Side-chain swaps in a minibinder against a bacterial antitoxin

The target is the antitoxin subunit of a toxin-antitoxin system from unclassified Ignavibacteria, or possibly one domain of it: MSKEIIAEKIDLILESISIIHERMSKINSADQFVSSPFGIMLLDSIVIRLQIIGEQTKGIDKLDKLLLPKFPSVEWNKIMRLRDLISHHYEDIDYEDIDYEIVFQICKNELPRLTNELQKIKLELRDT

The starting design is an 89-residue minibinder: MLTQAELRAQRRADIEAAYDPETGRFRPSYTPERFAAFVERLREQFGPSLPINEVFRRVARELRAAGRPDLALALTDRLMDYYLERQSR

In silico complex, binder last:
């Protein structure tokens, strides 16, 4: 049933947000992402979780095209394209340049709103 | 001569052996000492001049290309735990 699959995808997104929140607690500025080997590892770990959030959101939208638009306080297209927003890939040398300032802003400003809206969606799925 | 495809398959098999599909993470029995040894093997395979974060980005990318994003995620989480433990006093 689509509702159960969608709920599972929401849970994966919420898990990823929780892990990102824990990792963000290790720093207090975007520059710390690039000031040490630990910061760089922290950044990379957060980026893979943001990619998962985008992929799972696309999966929800594919399963029910009418669901996410009911909750317009999140810019869902932005969430679905997180990989493109936060990175540039240099094909010549197989290198990826992460925009760590954008990553910091997304984690601080966008993910709490996403959490709130996903919890509302879970309630709607249960009631319908 | 050892091919790149054989090296990728070896890395995937090593990670899969450590992976617990029930939790989506490395098994608790996979000790920090074993993980440190794995990190050193990766450094040897990719060369000393490549920063360790780039080594792990490449391994994660190859796992995703092989249809195993679950292993890529588990590896990334385990590496993060490794560096967090080394920062603890």
């Amino acid at each position: 049933m689509s509702k159960e699959i969608i709920a599972e995808k929401i849970d994966l997104i919420l898990e990823s947000i929780s892990i990102i929140h824990e990792r963000m607690s290790k720093i207090n500025s975007a520059d710390q992402f690039v000031s040490s080997p630990f910061g760089i590892m922290l950044l990379d770990s957060i980026v893979i979780r943001l990619q998962i959030i985008g992929e799972q959101t696309k999966g929800i939208d594919k399963l029910d095209k009418l669901l996410l638009p009911k909750f317009p306080s999140v810019e869902w297209n932005k969430i679905m394209r997180l990989r493109d927003l936060i990175s540039h890939h240099y094909e010549d040398i197989d290198y990826e340049d992460i925009d760590y300032e954008i990553v910091f802003q997304i984690c601080k400003n966008e993910l709490p709103r996403l959490t709130n809206e996903l919890q509302k969606i879970k309630l709607e799925l249960r009631d319908t | 001569m050892l091919t790149q495809a054989e090296l990728r398959a070896q890395r995937r098999a090593d990670i899969e052996a450590a992976y617990d599909p029930e939790t989506g993470r490395f098994r608790p029995s996979y000790t920090p000492e074993r993980f440190a040894a794995f990190v050193e093997r990766l450094r040897e395979q990719f060369g000393p001049s490549l920063p360790i974060n780039e080594v792990f980005r490449r391994v994660a990318r190859e796992l995703r290309a092989a249809g195993r994003p679950d292993l890529a995620l588990a590896l990334t989480d385990r590496l993060m735990d490794y560096y967090l433990e080394r920062q603890s006093r």

The site is mostly helical. The binder's fourth helix lies along the target's hydrophobic F38, M41, L42, I48 and I52, with the basic R23 and R49 alongside, while its third helix faces the acidic D44, D94 and E96. All structures and outcomes here are computed, not measured. Swaps always refer to binder residues, and each mutant is made from, and compared with, the best design so far.

The first mutant is R25→K + R57→E + M80→A. R25 only grazes the target's I19, but R57 forms a salt bridge with its D44, and M80 lies against its R23, F38, M41 and L42. The predicted effect is negative, and no reliable complex emerges. An acid facing D44 and a cavity left by methionine are both plausible causes.

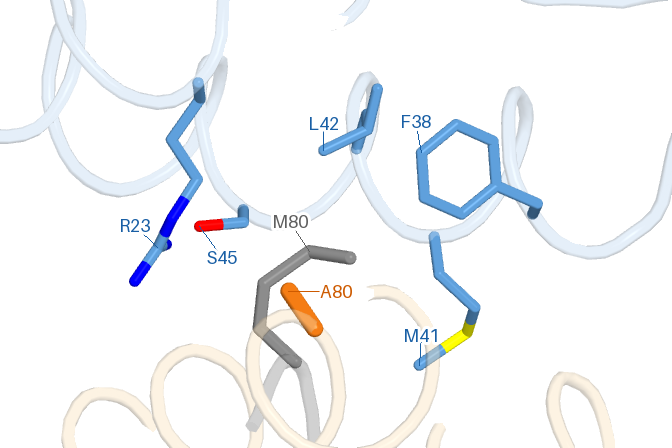
M80→A beside the target's R23, F38, M41, L42 and S45, with the old side chain gray, the new one orange and target residues blue. These views use one predicted model apiece and draw its polar contacts as dashes; the description keeps to bonds found in a majority of the models.

R61→F removes an arginine that pairs with the target's D94 and E96. The calculation is essentially indifferent, and the starting design stays. The ring rests against the target's E91, while the binder's M80 loses touch with F38. The two salt bridges appear dispensable.

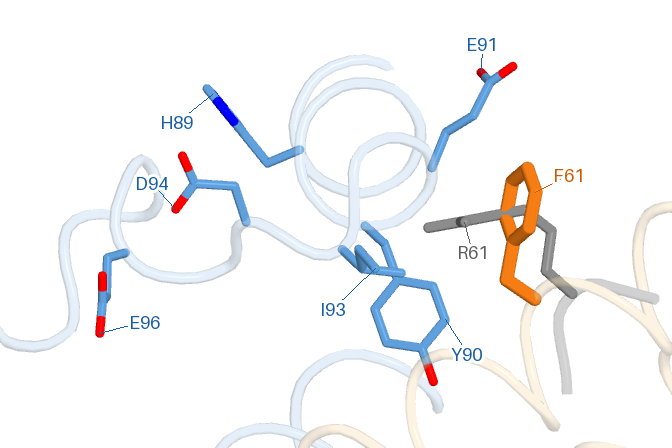
R61→F among the target's H89, Y90, E91, I93, D94 and E96.

E62→R reverses the charge of a residue with no consistent target contact. This mutant is disfavored by the calculation and has no dependable placement. The contacts do not explain why.

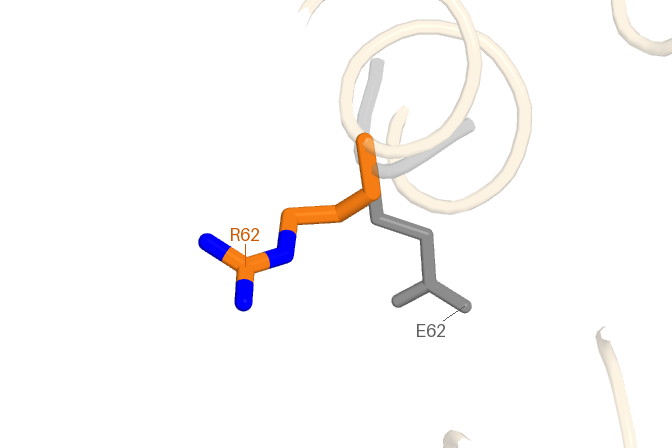
E62→R laid onto the earlier pose, with no target residue close enough to draw.

In I52→V + M80→L + Q87→R, the binder's I52 scarcely reaches the target's M41, M80 sits in the patch around F38, and Q87 leans on F38 itself. The predicted effect is negative, with no convincing pose. Branched leucine may fit the patch less well than flexible methionine, but the other swaps could equally be responsible.

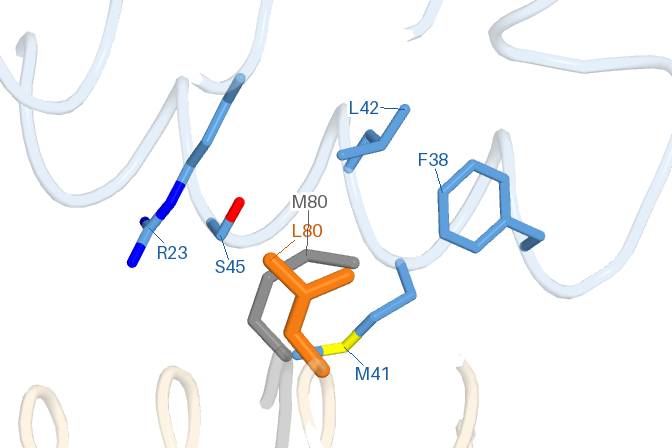
M80→L beside the target's R23, F38, M41, L42 and S45.

L84→Q replaces a leucine that lies against the target's K26 and F38. The calculation disfavors it and cannot place the binder with confidence. A polar amide is probably a poor cover for the phenylalanine ring.

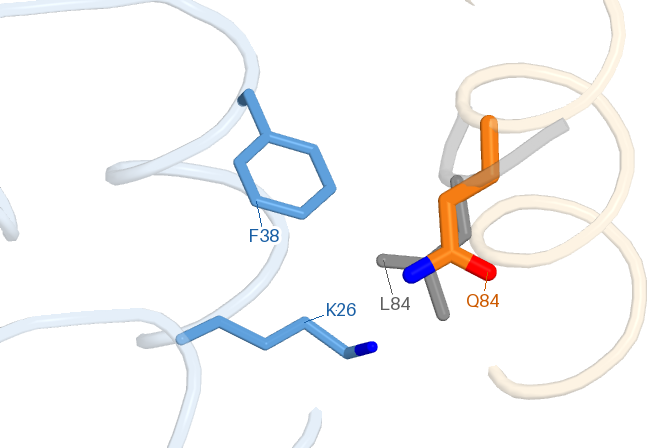
L84→Q near the target's K26 and F38.

R57→A shortens the arginine that both rests on and pairs with the target's D44. Here the predicted effect is negative, and the pose becomes uncertain. Alanine gives up reach and charge together, so either loss might matter.

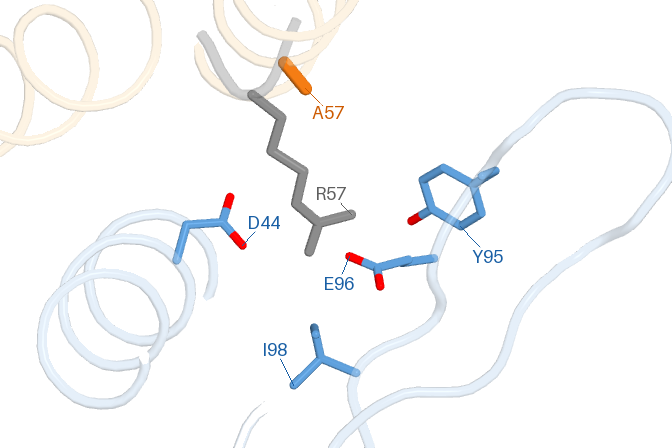
R57→A near the target's D44, Y95, E96 and I98.

The mutant E54→Q + R61→K + D77→L alters a glancing contact with the target's Y95, the salt bridges to its D94 and E96, and those to its R23 and R49, respectively. It is disfavored by the calculation, which yields no trustworthy complex. Leaving two arginines without their acidic partner is a likely cost, although D77→L is not tested alone.

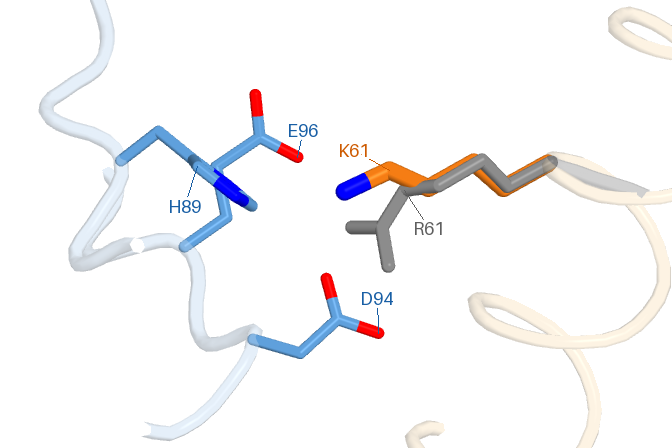
R61→K laid onto the earlier pose, near the target's H89, D94 and E96.

L79→F enlarges a side chain that rests on the target's M41. The predicted effect is negative, and the binder finds no settled position. There may be too little room for a ring here.

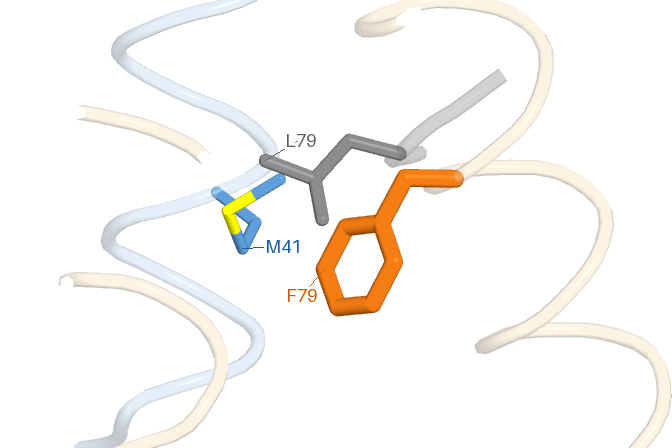
L79→F beside the target's M41.

I52→W + L73→K + M80→L changes the slight contact with the target's M41, a leucine lying on its R49 and I52, and again the methionine by its F38. The calculation disfavors the combination and offers no reliable pose. Lysine next to R49 could be repelled, though the added bulk at 52 or the loss of methionine may also contribute.

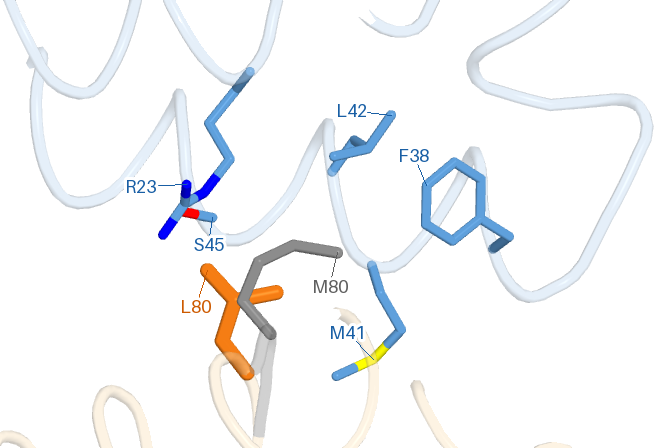
M80→L with the target's R23, F38, M41, L42 and S45.

R61→F + E62→R + R64→A, still made from the starting design, joins two earlier swaps to a new one. R61 pairs with the target's D94 and E96, E62 has no regular partner, and R64 just brushes its I48 and Q51. The predicted effect is large and positive, and this becomes the best design so far. The binder shifts, and F61 now nestles against the target's D44, I48, I86 and I98, while R62 and A64 make only light contacts. The binder's N53 and P69 gain the target's P37 and I52, respectively, whereas L73, T76 and Q87 each lose a contact and R25 comes near the like-charged R23. Since neither R61→F nor E62→R helps alone, one reading is that trimming residue 64 lets the ring reach a hydrophobic pocket, but the gain belongs to the combination.

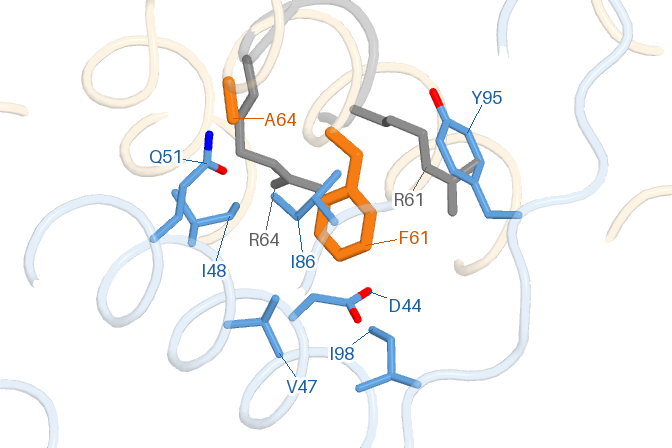
R61→F and R64→A, with the old binder laid onto the new pose, among the target's D44, V47, I48, Q51, I86, Y95 and I98.

D77→E lengthens an acid that, in the shifted pose, pairs only with the target's R23. The swap is favored by the calculation and carried forward. E77 bridges both R23 and R49 and hydrogen-bonds to S45, probably thanks to its extra methylene. Elsewhere, the backbone of A64 gains a hydrogen bond to the target's Q51, and the binder's Y83 meets F38.

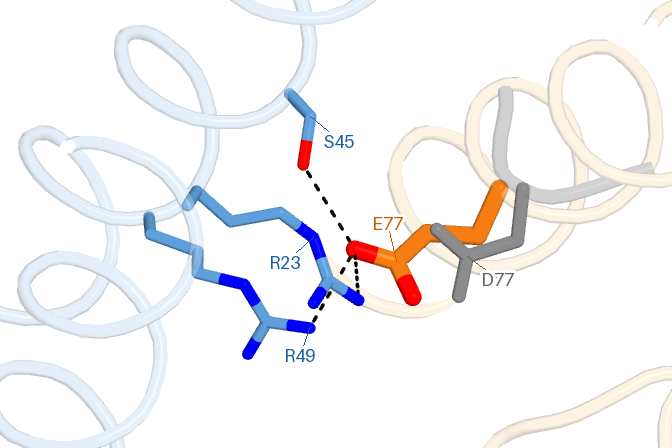
D77→E with the target's R23, S45 and R49.

R57→M removes the charge from a residue that now lies on the target's D44 and Y95 and still pairs with D44. The predicted effect is neutral, so arginine stays. The pose moves: M57 touches the target's D44 and Y90, the binder's N53 and E54 hydrogen-bond to D44 and H89, respectively, and F61 loses much of its pocket. Gains and losses seem to cancel. Given the alanine result in the earlier pose, length may matter more than charge at 57.

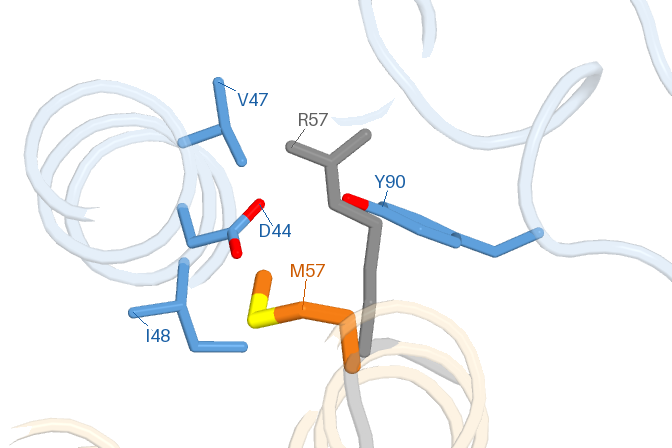
R57→M, with the old binder laid onto the new pose, near the target's D44, V47, I48 and Y90.

L84→I reshapes a side chain that now touches only the target's F38. The calculation finds little difference, and leucine is retained. I84 has no lasting target contact, while F61 picks up the target's Y90. The contact with F38 thus seems expendable in this pose, and glutamine's earlier penalty may reflect its polarity.

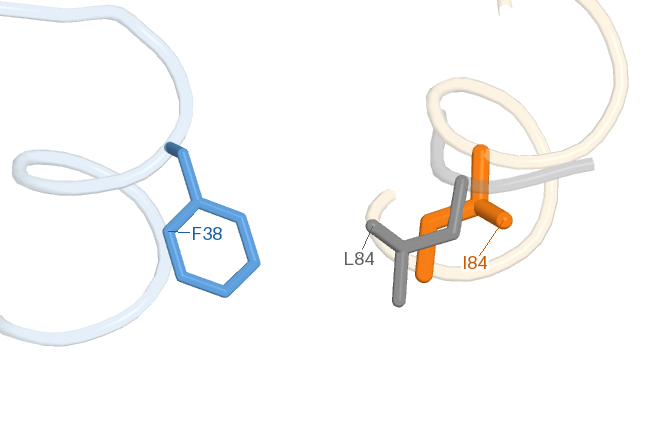
L84→I near the target's F38.

L79→G removes the side chain resting on the target's M41. The predicted effect is positive, and the mutant becomes the best design so far. G79 hardly touches M41, but the binder's F56 now reaches it, and P69 gains the target's Q51. Although glycine usually destabilizes helices, the freed space may allow a closer fit, which would also account for the result with phenylalanine.

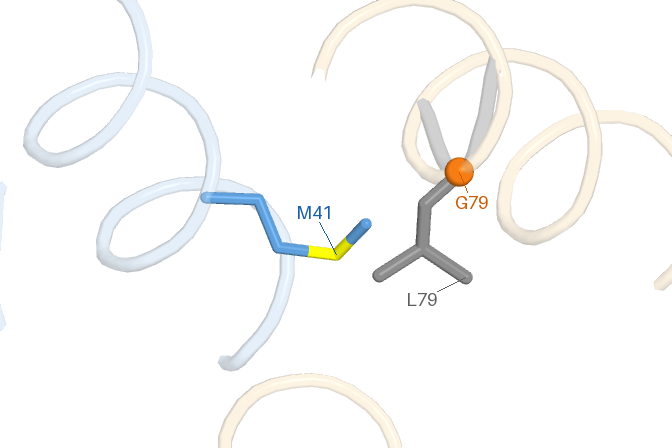
L79→G beside the target's M41.

Y83→W enlarges the binder ring that covers the target's P37, F38 and M41. The calculation shows no clear preference, and tyrosine is kept. Tryptophan touches the same residues, suggesting that the smaller ring already covers the available surface.

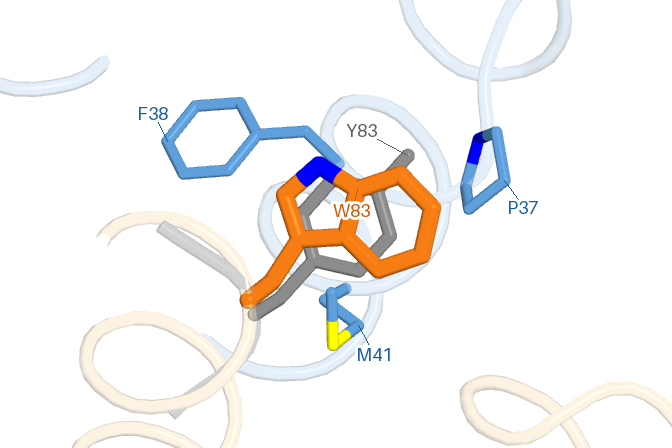
Y83→W against the target's P37, F38 and M41.

A64→R restores the original residue where alanine touches the target's I86 and hydrogen-bonds through its backbone to Q51. The reversal is disfavored by the calculation, so alanine stays. R64 lies on the target's I48, hydrogen-bonds to Q51 and pairs with E96, but also approaches the target's positive R83. Meanwhile F61 loses D44 and I48, and R57 no longer rests against D44. Arginine probably crowds the ring out of its pocket, at a cost its new polar contacts cannot repay.

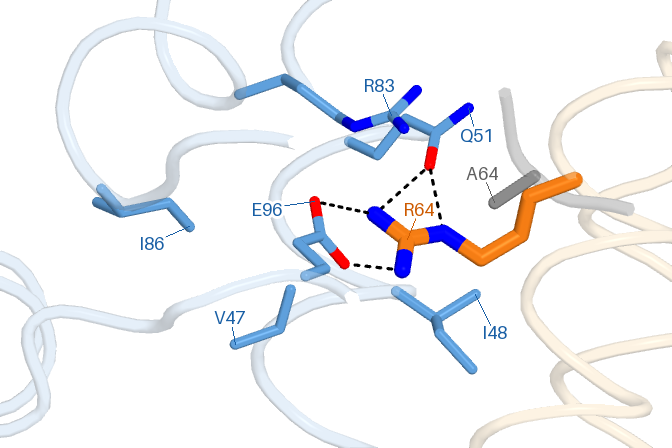
A64→R among the target's V47, I48, Q51, R83, I86 and E96.

The best design overall carries R61→F + E62→R + R64→A + D77→E + L79→G, has a confidently modelled interface, and is strongly favored over the start by the calculation: MLTQAELRAQRRADIEAAYDPETGRFRPSYTPERFAAFVERLREQFGPSLPINEVFRRVAFRLAAAGRPDLALALTERGMDYYLERQSR

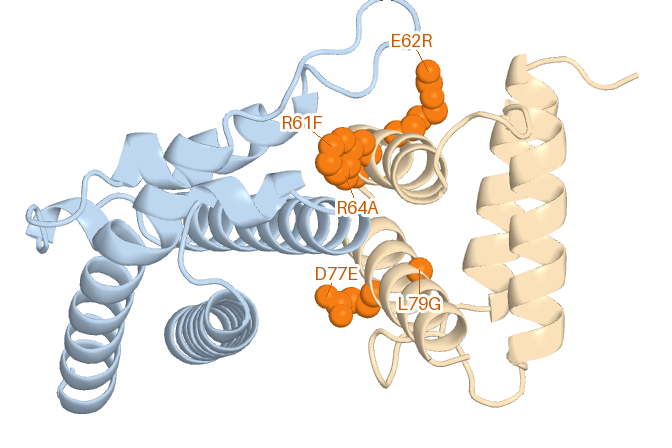
The final complex, with the target pale blue, the binder pale orange and the side chains that differ from the start as orange spheres.

Against this target, the predictions favor two binder helices that combine hydrophobic packing with well-placed charges. On the third helix, they favor phenylalanine at 61, set against the target's I48, I86, H89 and I98, together with a small residue at 64. Position 57 suits a long side chain over the target's D44. Arginine at 62 pairs with the target's D92 in the final model, although it is disfavored alone.

On the fourth helix, the predictions favor glutamate at 77 to span the target's R23 and R49, and glycine at 79, which appears to let F56 reach the target's M41. The patch formed by the target's P37, F38, M41 and L42 is covered by an aromatic residue at 83, a nonpolar one at 84 and methionine at 80, whose replacements are disfavored but tested only in combination. The changes they weigh against most directly are arginine at 64 and, at least in the starting pose, a ring at 79, alanine at 57 and a polar amide at 84.